User: The target is an M15 family metallopeptidase from Pelagerythrobacter marinus, possibly just one domain of it.

Target sequence: MATPVAGFDADFDPLGWARQQGFTPTSGFRTQAHQDALRAQGLTKTRHSSHTRGDALDFAVPKGMTKAQAIAMVQRQYPGAKAIPSNGNSIHVTFPGWGKAPDVSGSRRRYGGR

Starting 65-residue minibinder: MTKKELKEFAKEFDKINGNDPKAIEAIIRIIKKYRISDDVWDKYPDADDIGQVFGAMAMEYEESQ

In silico complex, binder last:
Amino acid sequence: MATPVAGFDADFDPLGWARQQGFTPTSGFRTQAHQDALRAQGLTKTRHSSHTRGDALDFAVPKGMTKAQAIAMVQRQYPGAKAIPSNGNSIHVTFPGWGKAPDVSGSRRRYGGR
Amino acid sequence: MTKKELKEFAKEFDKINGNDPKAIEAIIRIIKKYRISDDVWDKYPDADDIGQVFGAMAMEYEESQ
């Protein structure tokens, strides 16, 4: 049986992989309350996001690397992932159907609109 | 936006730290300065939030140079 999390076994560790590349995690799982606050401020148009589904991680790109280079690295390592540019020096990565993204920002997710 | 404005926009946006408490204020300031309308959301349907919309706008400018 192929499950909705096929390819997301115990070895699936994009957070660990990203850290090894020099990326700095800035956002992961986002509560609905946090999403609602962002929407109230006009920072998102939707009640739900890939972050509230547990499908997304945001990373700050290390010095000397462009967002385009970082996106290409992610797409090569995780061909099923969708990586796009986000705030400042960061990228936003969705792993469709993952559902298990950890909360990586803690108190720092005050603006999770990466 | 003019080509000059888009260049300035991209430079300003590149400096925003998304986890900074002041990032929201900076984004609101950019929206007002460059008169960014809600129609931009339709151009970038993959974006979950405004930071991803702006990221896509900035990258399109960079790729057109």
């Amino acid at each position: 049986m192929a499950t909705p999390v096929a390819g997301f076994d115990a070895d699936f560790d994009p957070l660990g992989w990203a850290r090894q590349q020099g990326f700095t995690p800035t956002s992961g799982f986002r509560t609905q309350a946090h999403q609602d606050a962002l929407r109230a401020q006009g920072l998102t148009k939707t009640r739900h996001s890939s972050h509230t589904r547990g499908d997304a991680l945001d990373f700050a790109v290390p010095k000397g690397m462009t967002k385009a280079q970082a996106i290409a690295m992610v797409q090569r390592q995780y061909p099923g992932a969708k990586a796009i540019p986000s705030n400042g020096n960061s990228i936003h990565v969705t792993f469709p159907g993952w559902g298990k993204a950890p909360d990586v920002s803690g108190s720092r997710r005050r603006y999770g609109g990466r | 936006m003019t080509k000059k404005e888009l260049k300035e926009f991209a430079k300003e946006f590149d400096k925003i730290n998304g986890n900074d408490p002041k990032a929201i204020e900076a984004i609101i300031r950019i929206i007002k300065k460059y008169r960014i309308s809600d129609d931009v959301w339709d151009k970038y349907p993959d974006a979950d939030d405004i930071g991803q919309v702006f990221g896509a706008m900035a990258m399109e400018y960079e790729e057109s140079q």

Where does the binder sit?

Model: All structures and outcomes here are a model's predictions, and none comes from an experiment. The site spans the target's loop from Leu43 to Lys45, the strand residues Lys82, Ile84 and His92, a patch formed by Lys67, Ala68, Ile71 and Pro85, and the region around Asn87 and Tyr111. The binder meets it with four helices and their connecting loops.

User: What happens with binder Asp49 to Asn, in the loop before helix 4?

Model: The design is less likely to bind, by the model. Asp49 rests against the target's Thr44 and hydrogen bonds to the backbone of Arg114, while the Asn version has no reliable pose. The two are similar in shape, so the lost charge may be what matters. The starting design stays.

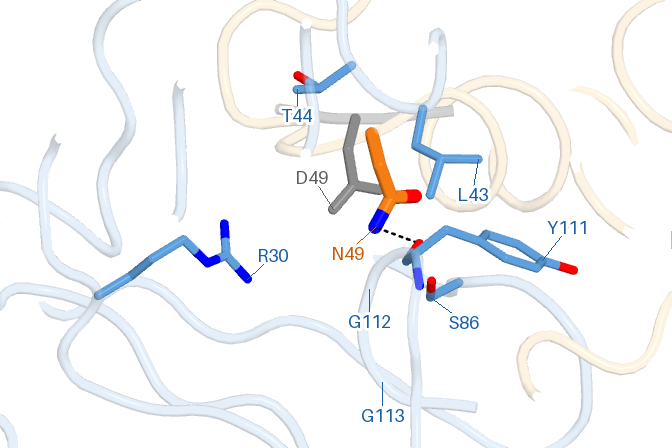
Asp49 to Asn near target Arg30, Thr44 and Tyr111, with the old side chain gray, the new one orange and target residues blue. In every panel, a dashed line is a polar contact in that particular model; a bond that most other predictions lack is treated as absent in the text.

User: And Ala47 to Phe, in the same loop?

Model: By the model, this is less likely to bind than the start. Ala47 only grazes the target's Ile84, and with Phe the binder cannot be placed confidently. There may be no room for a ring.

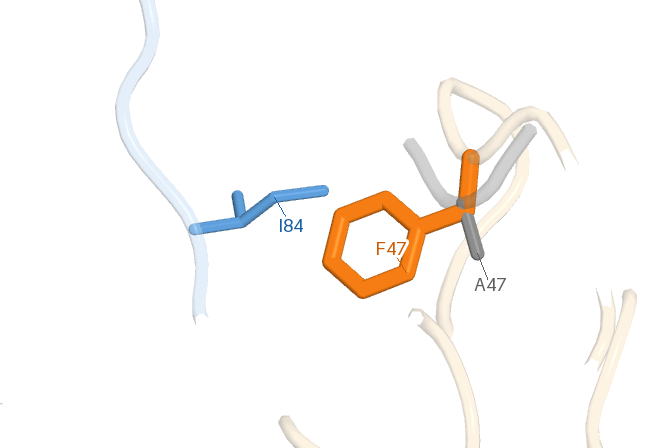
Ala47 to Phe beside target Ile84.

User: What about Ile28 to Lys, in helix 2?

Model: This one is more likely to bind, by the model, and becomes the best design so far. Neither side chain holds a steady target contact here, though binder Pro21 now lies against the target's Gly112. Lys may suit an exposed position better, but the contacts do not settle the reason.

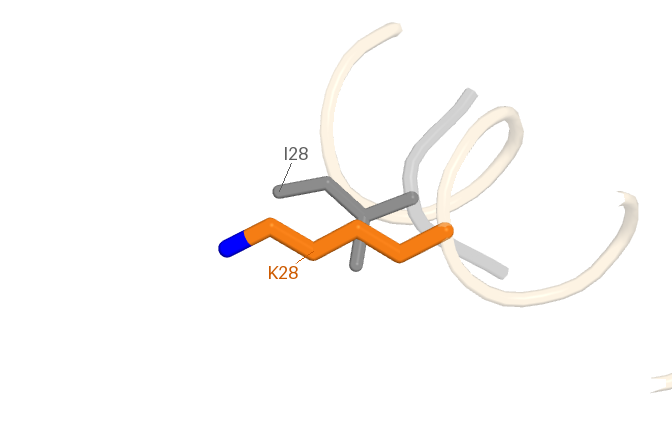
Ile28 to Lys, with no target residue close enough to draw.

User: How does Gly18 to Pro fare, in the loop after helix 1?

Model: The model rates it less likely to bind, so Gly stays. Pro keeps Gly's backbone hydrogen bond to the target's Tyr111 and adds packing on Asn87 and Tyr111, but binder Pro21 leaves Gly112. The rigid ring may strain a loop that needs glycine's freedom.

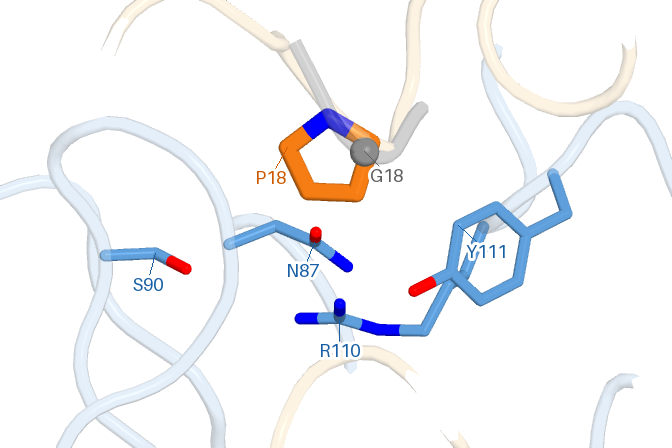
Gly18 to Pro near target Asn87, Arg110 and Tyr111.

User: And Pro21 to Ala, just before helix 2?

Model: That is far less likely to bind, by the model, and is dropped. Pro21 sits against the target's Gly112, whereas Ala leaves no dependable pose. Proline probably helps by fixing the loop's shape.

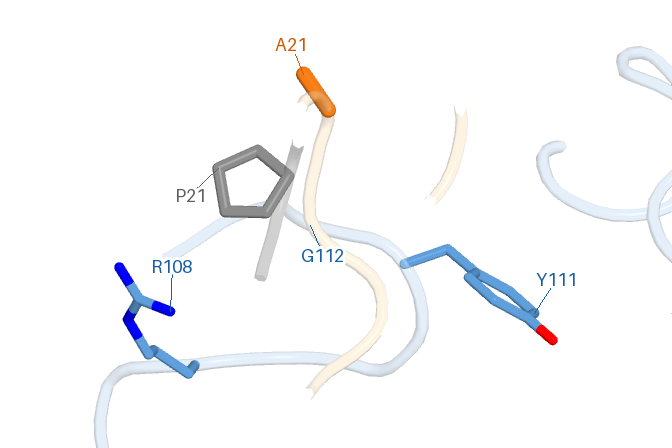
Pro21 to Ala, overlaid on the earlier pose near target Arg108, Tyr111 and Gly112.

User: What if Asp14 to Asn, Asp49 to Glu and Met59 to Phe come together?

Model: The model finds this far more likely to bind, and all three swaps carry forward. In helix 1, Asn14 brushes the target's Gly88 and Asn89 as Asp did, and now Lys67 too. Asp49 by this stage touches Thr44 and forms a salt bridge with Arg110, while the longer Glu pairs with Arg30. In helix 4, Phe59 covers the same Lys67, Ala68, Ile71 and Pro85 patch as Met, perhaps more fully. This design alone cannot divide the credit.

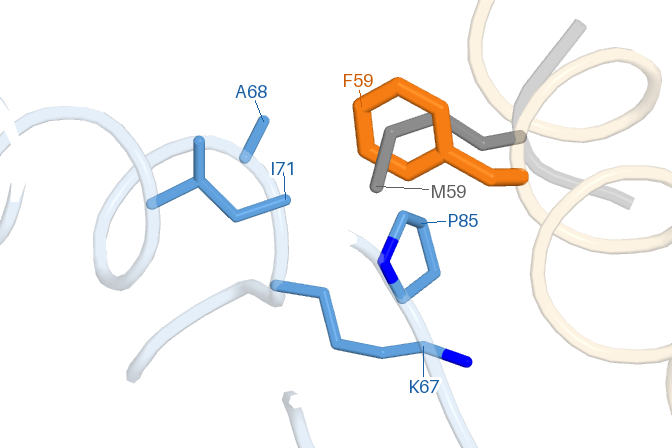
Met59 to Phe against target Lys67, Ala68, Ile71 and Pro85.

User: What about Lys28 to Gln, Glu49 to Leu and Glu62 to Ser together?

Model: They make the design far less likely to bind, by the model, and none is kept. In the best design so far, Lys28 hydrogen bonds to the target's Gln41, Glu49 pairs with Arg30, and Glu62 in helix 4 has no stable partner. The variant has no trustworthy pose. Losing the salt bridge is a plausible cause, though any of the swaps could contribute.

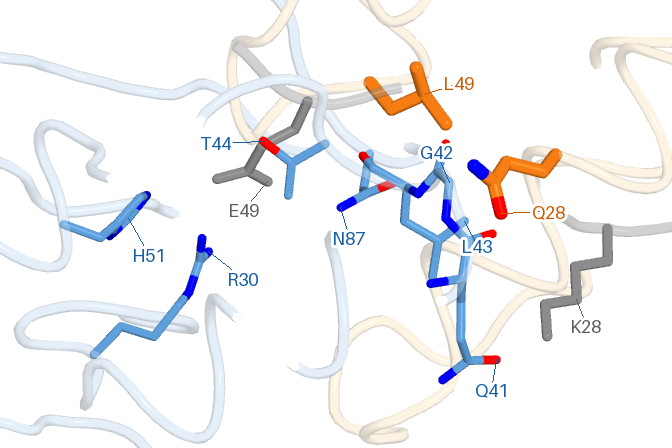
Glu49 to Leu and Lys28 to Gln, overlaid on the earlier pose near target Arg30, Gln41 and Leu43.

User: And Phe59 to Ile?

Model: By the model, it is far less likely to bind, so Phe stays. Phe lies across the target's patch around Ile71 and Pro85, but Ile yields no confident placement. Since Met also packs there, the patch seems to need reach that a shorter, branched side chain lacks.

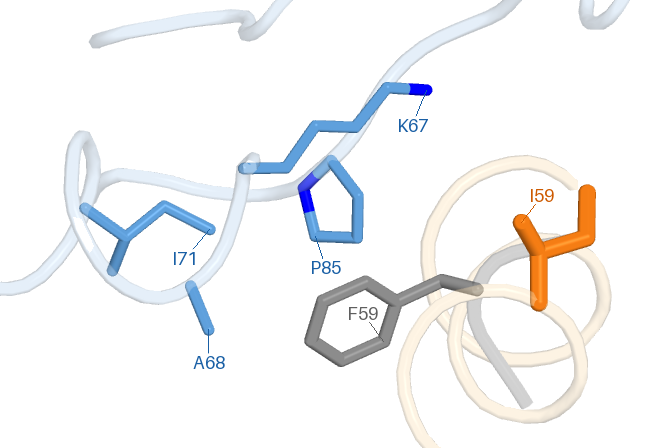
Phe59 to Ile beside target Lys67, Ala68, Ile71 and Pro85.

User: How about Lys28 to Leu?

Model: It is less likely to bind, by the model, and Lys remains. The hydrogen bond to the target's Gln41 gives way to faint contact with Gln41 and Leu43, and binder Asp46 loses its salt bridge to Lys82. Both Ile and Leu trail Lys, suggesting that this position prefers a polar side chain.

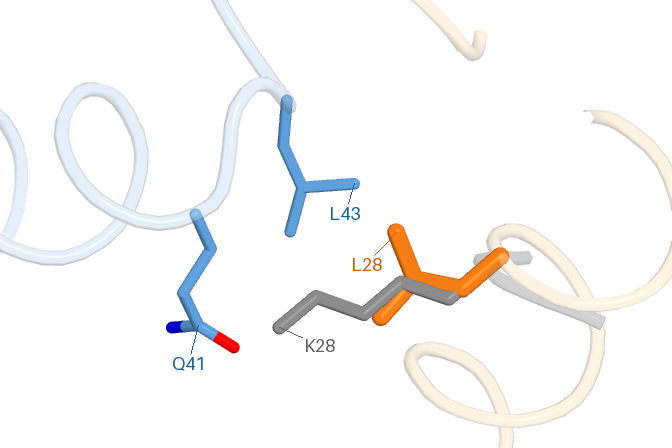
Lys28 to Leu near target Gln41 and Leu43.

User: What does Glu49 to Asp do, with Asn14 and Phe59 in place?

Model: The model considers it less likely to bind, so Glu stays. Asp pairs with the target's Arg110 in place of Arg30. The charge is unchanged, so Glu's extra reach appears useful, and it probably supplies part of the earlier three-swap gain.

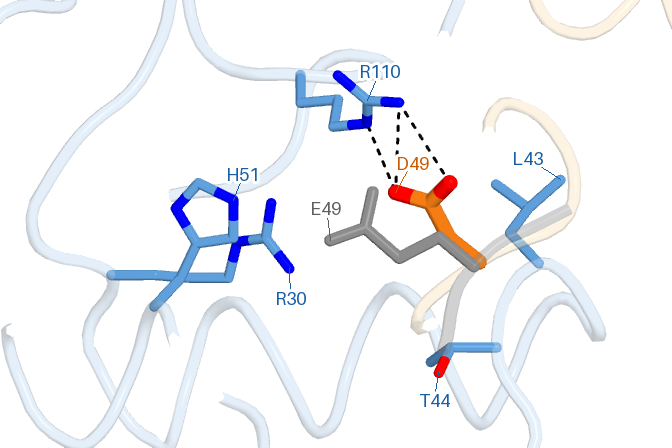
Glu49 to Asp near target Arg30, Thr44 and Arg110.

User: And Asp46 to Ser, earlier in that loop?

Model: This design is far less likely to bind, by the model, and is set aside. Asp46 lies against the target's Lys82 and forms a salt bridge with it. With neutral Ser the pose becomes uncertain, suggesting that this charge pair anchors the loop.

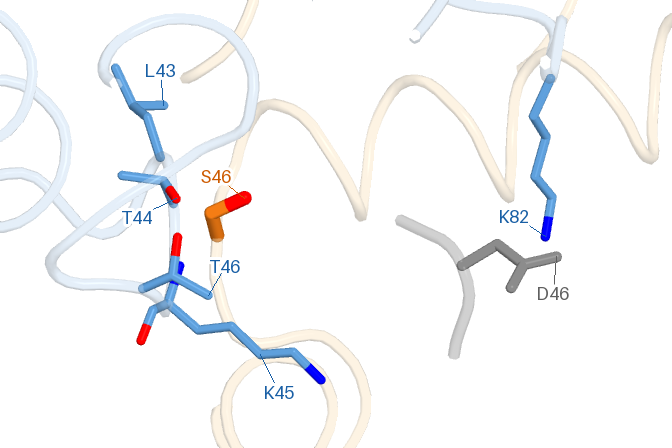
Asp46 to Ser, overlaid on the earlier pose near target Lys45 and Lys82.

User: What about Glu49 to Met?

Model: The model judges it less likely to bind than the Glu version, which stays. Met trades the Arg30 salt bridge for packing on the target's Leu38, Leu43 and Thr44. Those nonpolar contacts apparently do not make up for the charge.

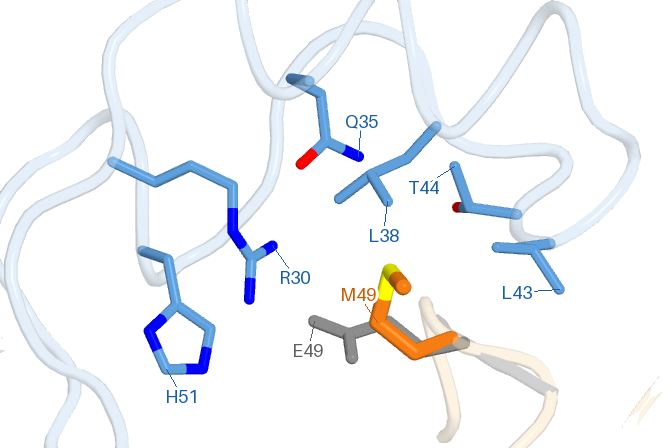
Glu49 to Met near target Arg30, Leu38, Leu43 and Thr44.

User: And Gln52 to Tyr, in helix 4?

Model: That is far less likely to bind, by the model, so Gln is retained. Gln52 nestles against the target's Ile84, Ser86 and His92 and hydrogen bonds to His92. Tyr gives no reliable pose, perhaps because its ring is too bulky to fit and keep that bond.

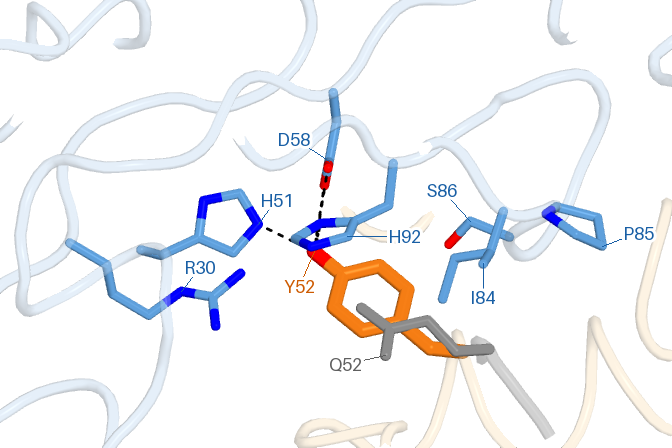
Gln52 to Tyr among target Ile84, Ser86 and His92.

User: How does Glu63 to Lys do, near the end of helix 4?

Model: It is about as likely to bind, by the model, and is not adopted. Glu63 only skims the target's Ala68, and Lys has no lasting contact. Charge seems to matter little at this edge.

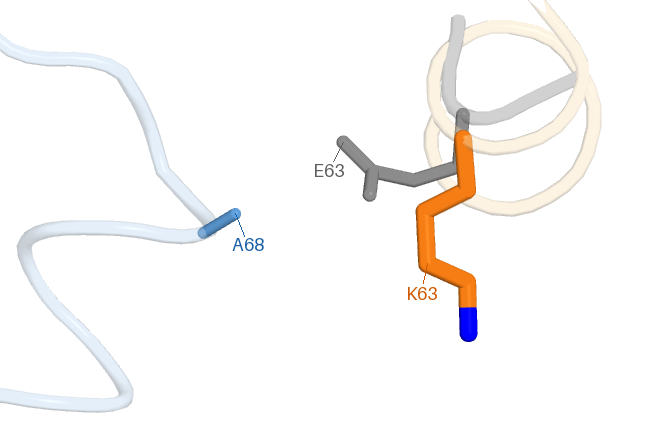
Glu63 to Lys near target Ala68.

User: What about Phe13 to Thr, in helix 1?

Model: By the model, this is far more likely to bind, making it the best design so far. Phe rests on the target's Ser86 and Asn87. Thr keeps the Asn87 contact and adds a backbone hydrogen bond with Gly88. Binder Ile16 also gains packing and a hydrogen bond with Asn87, and binder Asn19 meets Arg108. The smaller side chain probably lets the two backbones draw closer.

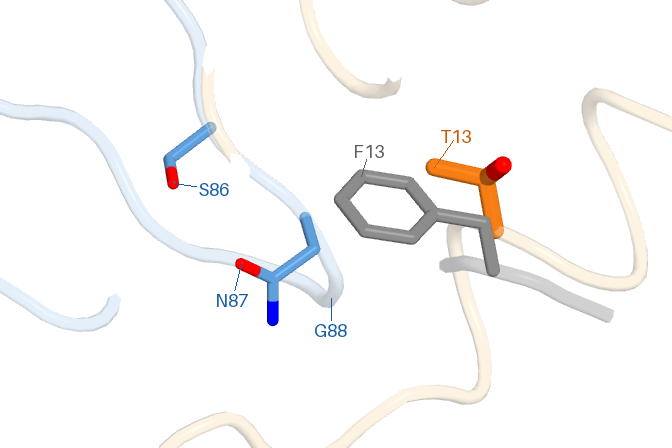
Phe13 to Thr beside target Ser86, Asn87 and Gly88.

User: And Glu63 to Gln?

Model: The model finds it neither more nor less likely to bind to any clear degree, so Glu stays. Both side chains just brush the target's Ala68, leaving little for the missing charge to affect.

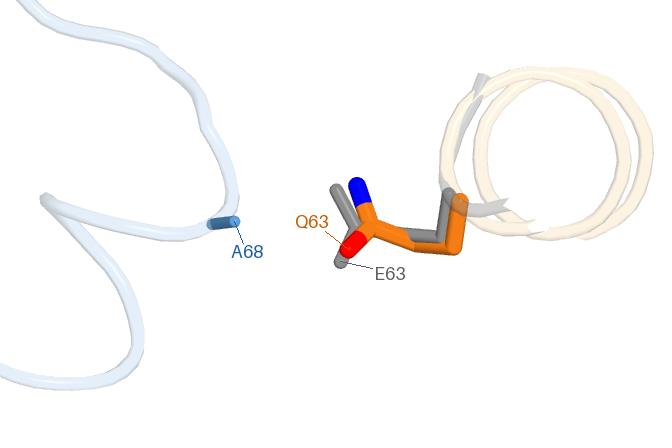
Glu63 to Gln near target Ala68.

User: What happens with Asn17 to Gln, Glu49 to Gln and Glu63 to Phe together?

Model: The combination is far less likely to bind, by the model, and is discarded. Asn17, in the loop after helix 1, lightly touches the target's Asn87, as Glu63 does Ala68. Glu49 now bridges Arg30 and Arg110 and rests on Tyr111, despite the like charge of Asp58 nearby. The variant cannot be placed with confidence. Neutralizing Glu49 fits the earlier losses there, but the other swaps may share the blame.

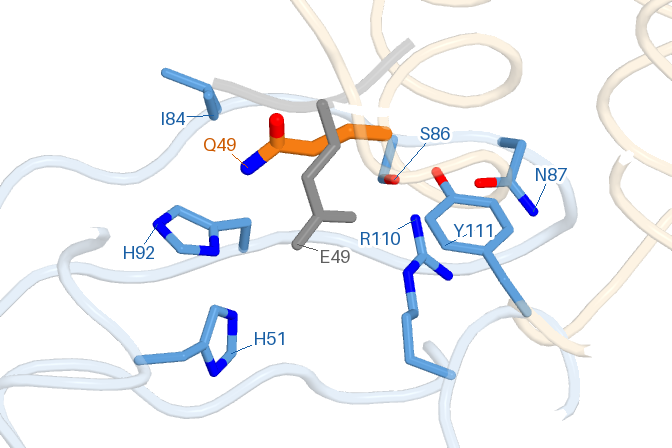
Glu49 to Gln, overlaid on the earlier pose near target His92, Arg110 and Tyr111.

User: How about Glu63 to Ala?

Model: It is roughly as likely to bind, by the model, and the best design so far stands. The faint contact with the target's Ala68 goes, as does the salt bridge from binder Asp38 to Lys45, with no clear cost.

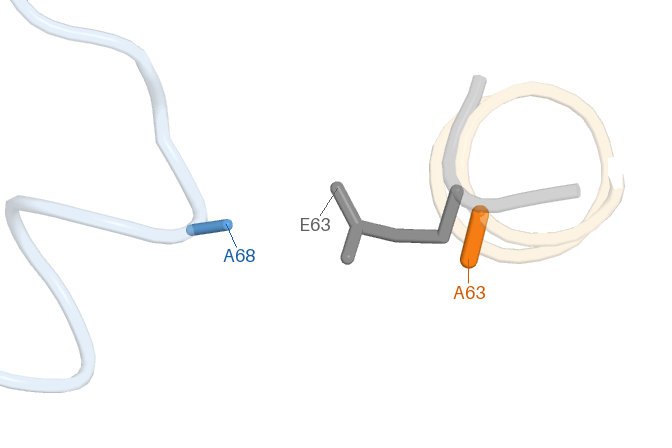
Glu63 to Ala near target Ala68.

User: And Glu63 to Asp?

Model: This one is less likely to bind, by the model, so Glu remains. Asp loses the light touch on the target's Ala68, but so do Lys and Ala, so that does not explain it. Asp's weaker tendency to form a helix might.

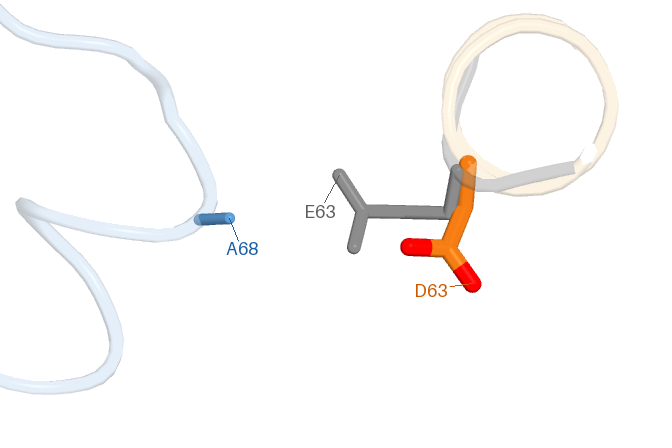
Glu63 to Asp near target Ala68.

User: Which design is best overall?

Model: It is the one combining Phe13 to Thr, Asp14 to Asn, Ile28 to Lys, Asp49 to Glu and Met59 to Phe. By the model, it is far more likely to bind than the start, and its predicted interface is confident.

Final sequence: MTKKELKEFAKETNKINGNDPKAIEAIKRIIKKYRISDDVWDKYPDADEIGQVFGAMAFEYEESQ

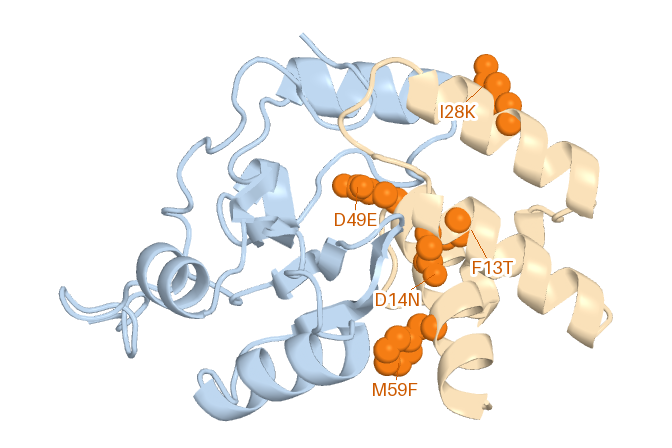
The final complex, with the target pale blue, the binder pale orange and side chains that differ from the start as orange spheres.

User: What does this target want from a binder?

Model: The predictions favor acidic side chains facing its basic ones: binder Glu49 between Arg30 and Arg110, and Asp46 against Lys82. They also favor Gln52 bonding to His92, and a large nonpolar side chain like Phe59 on the patch around Ile71 and Pro85.

Near the target's Asn87, Gly88 and Tyr111, they favor close backbone contact, with a small Thr13, a flexible Gly18 and Pro21 shaping the loop. Binder Ile24, Ile27 and Ile50 cover the target's Leu43, and Trp41 rests on Thr44 and Lys45, though no swap tests these. Lys is preferred at binder position 28, even without a steady contact in the final design, while position 63 accepts Glu, Lys, Gln or Ala.

The predictions argue against removing the charge at binder positions 46 or 49, shortening Glu49, and placing bulky rings at 13, 47 or 52. They also disfavor Pro at 18, Ala at 21, Ile or Leu at 28, Ile at 59 and Asp at 63.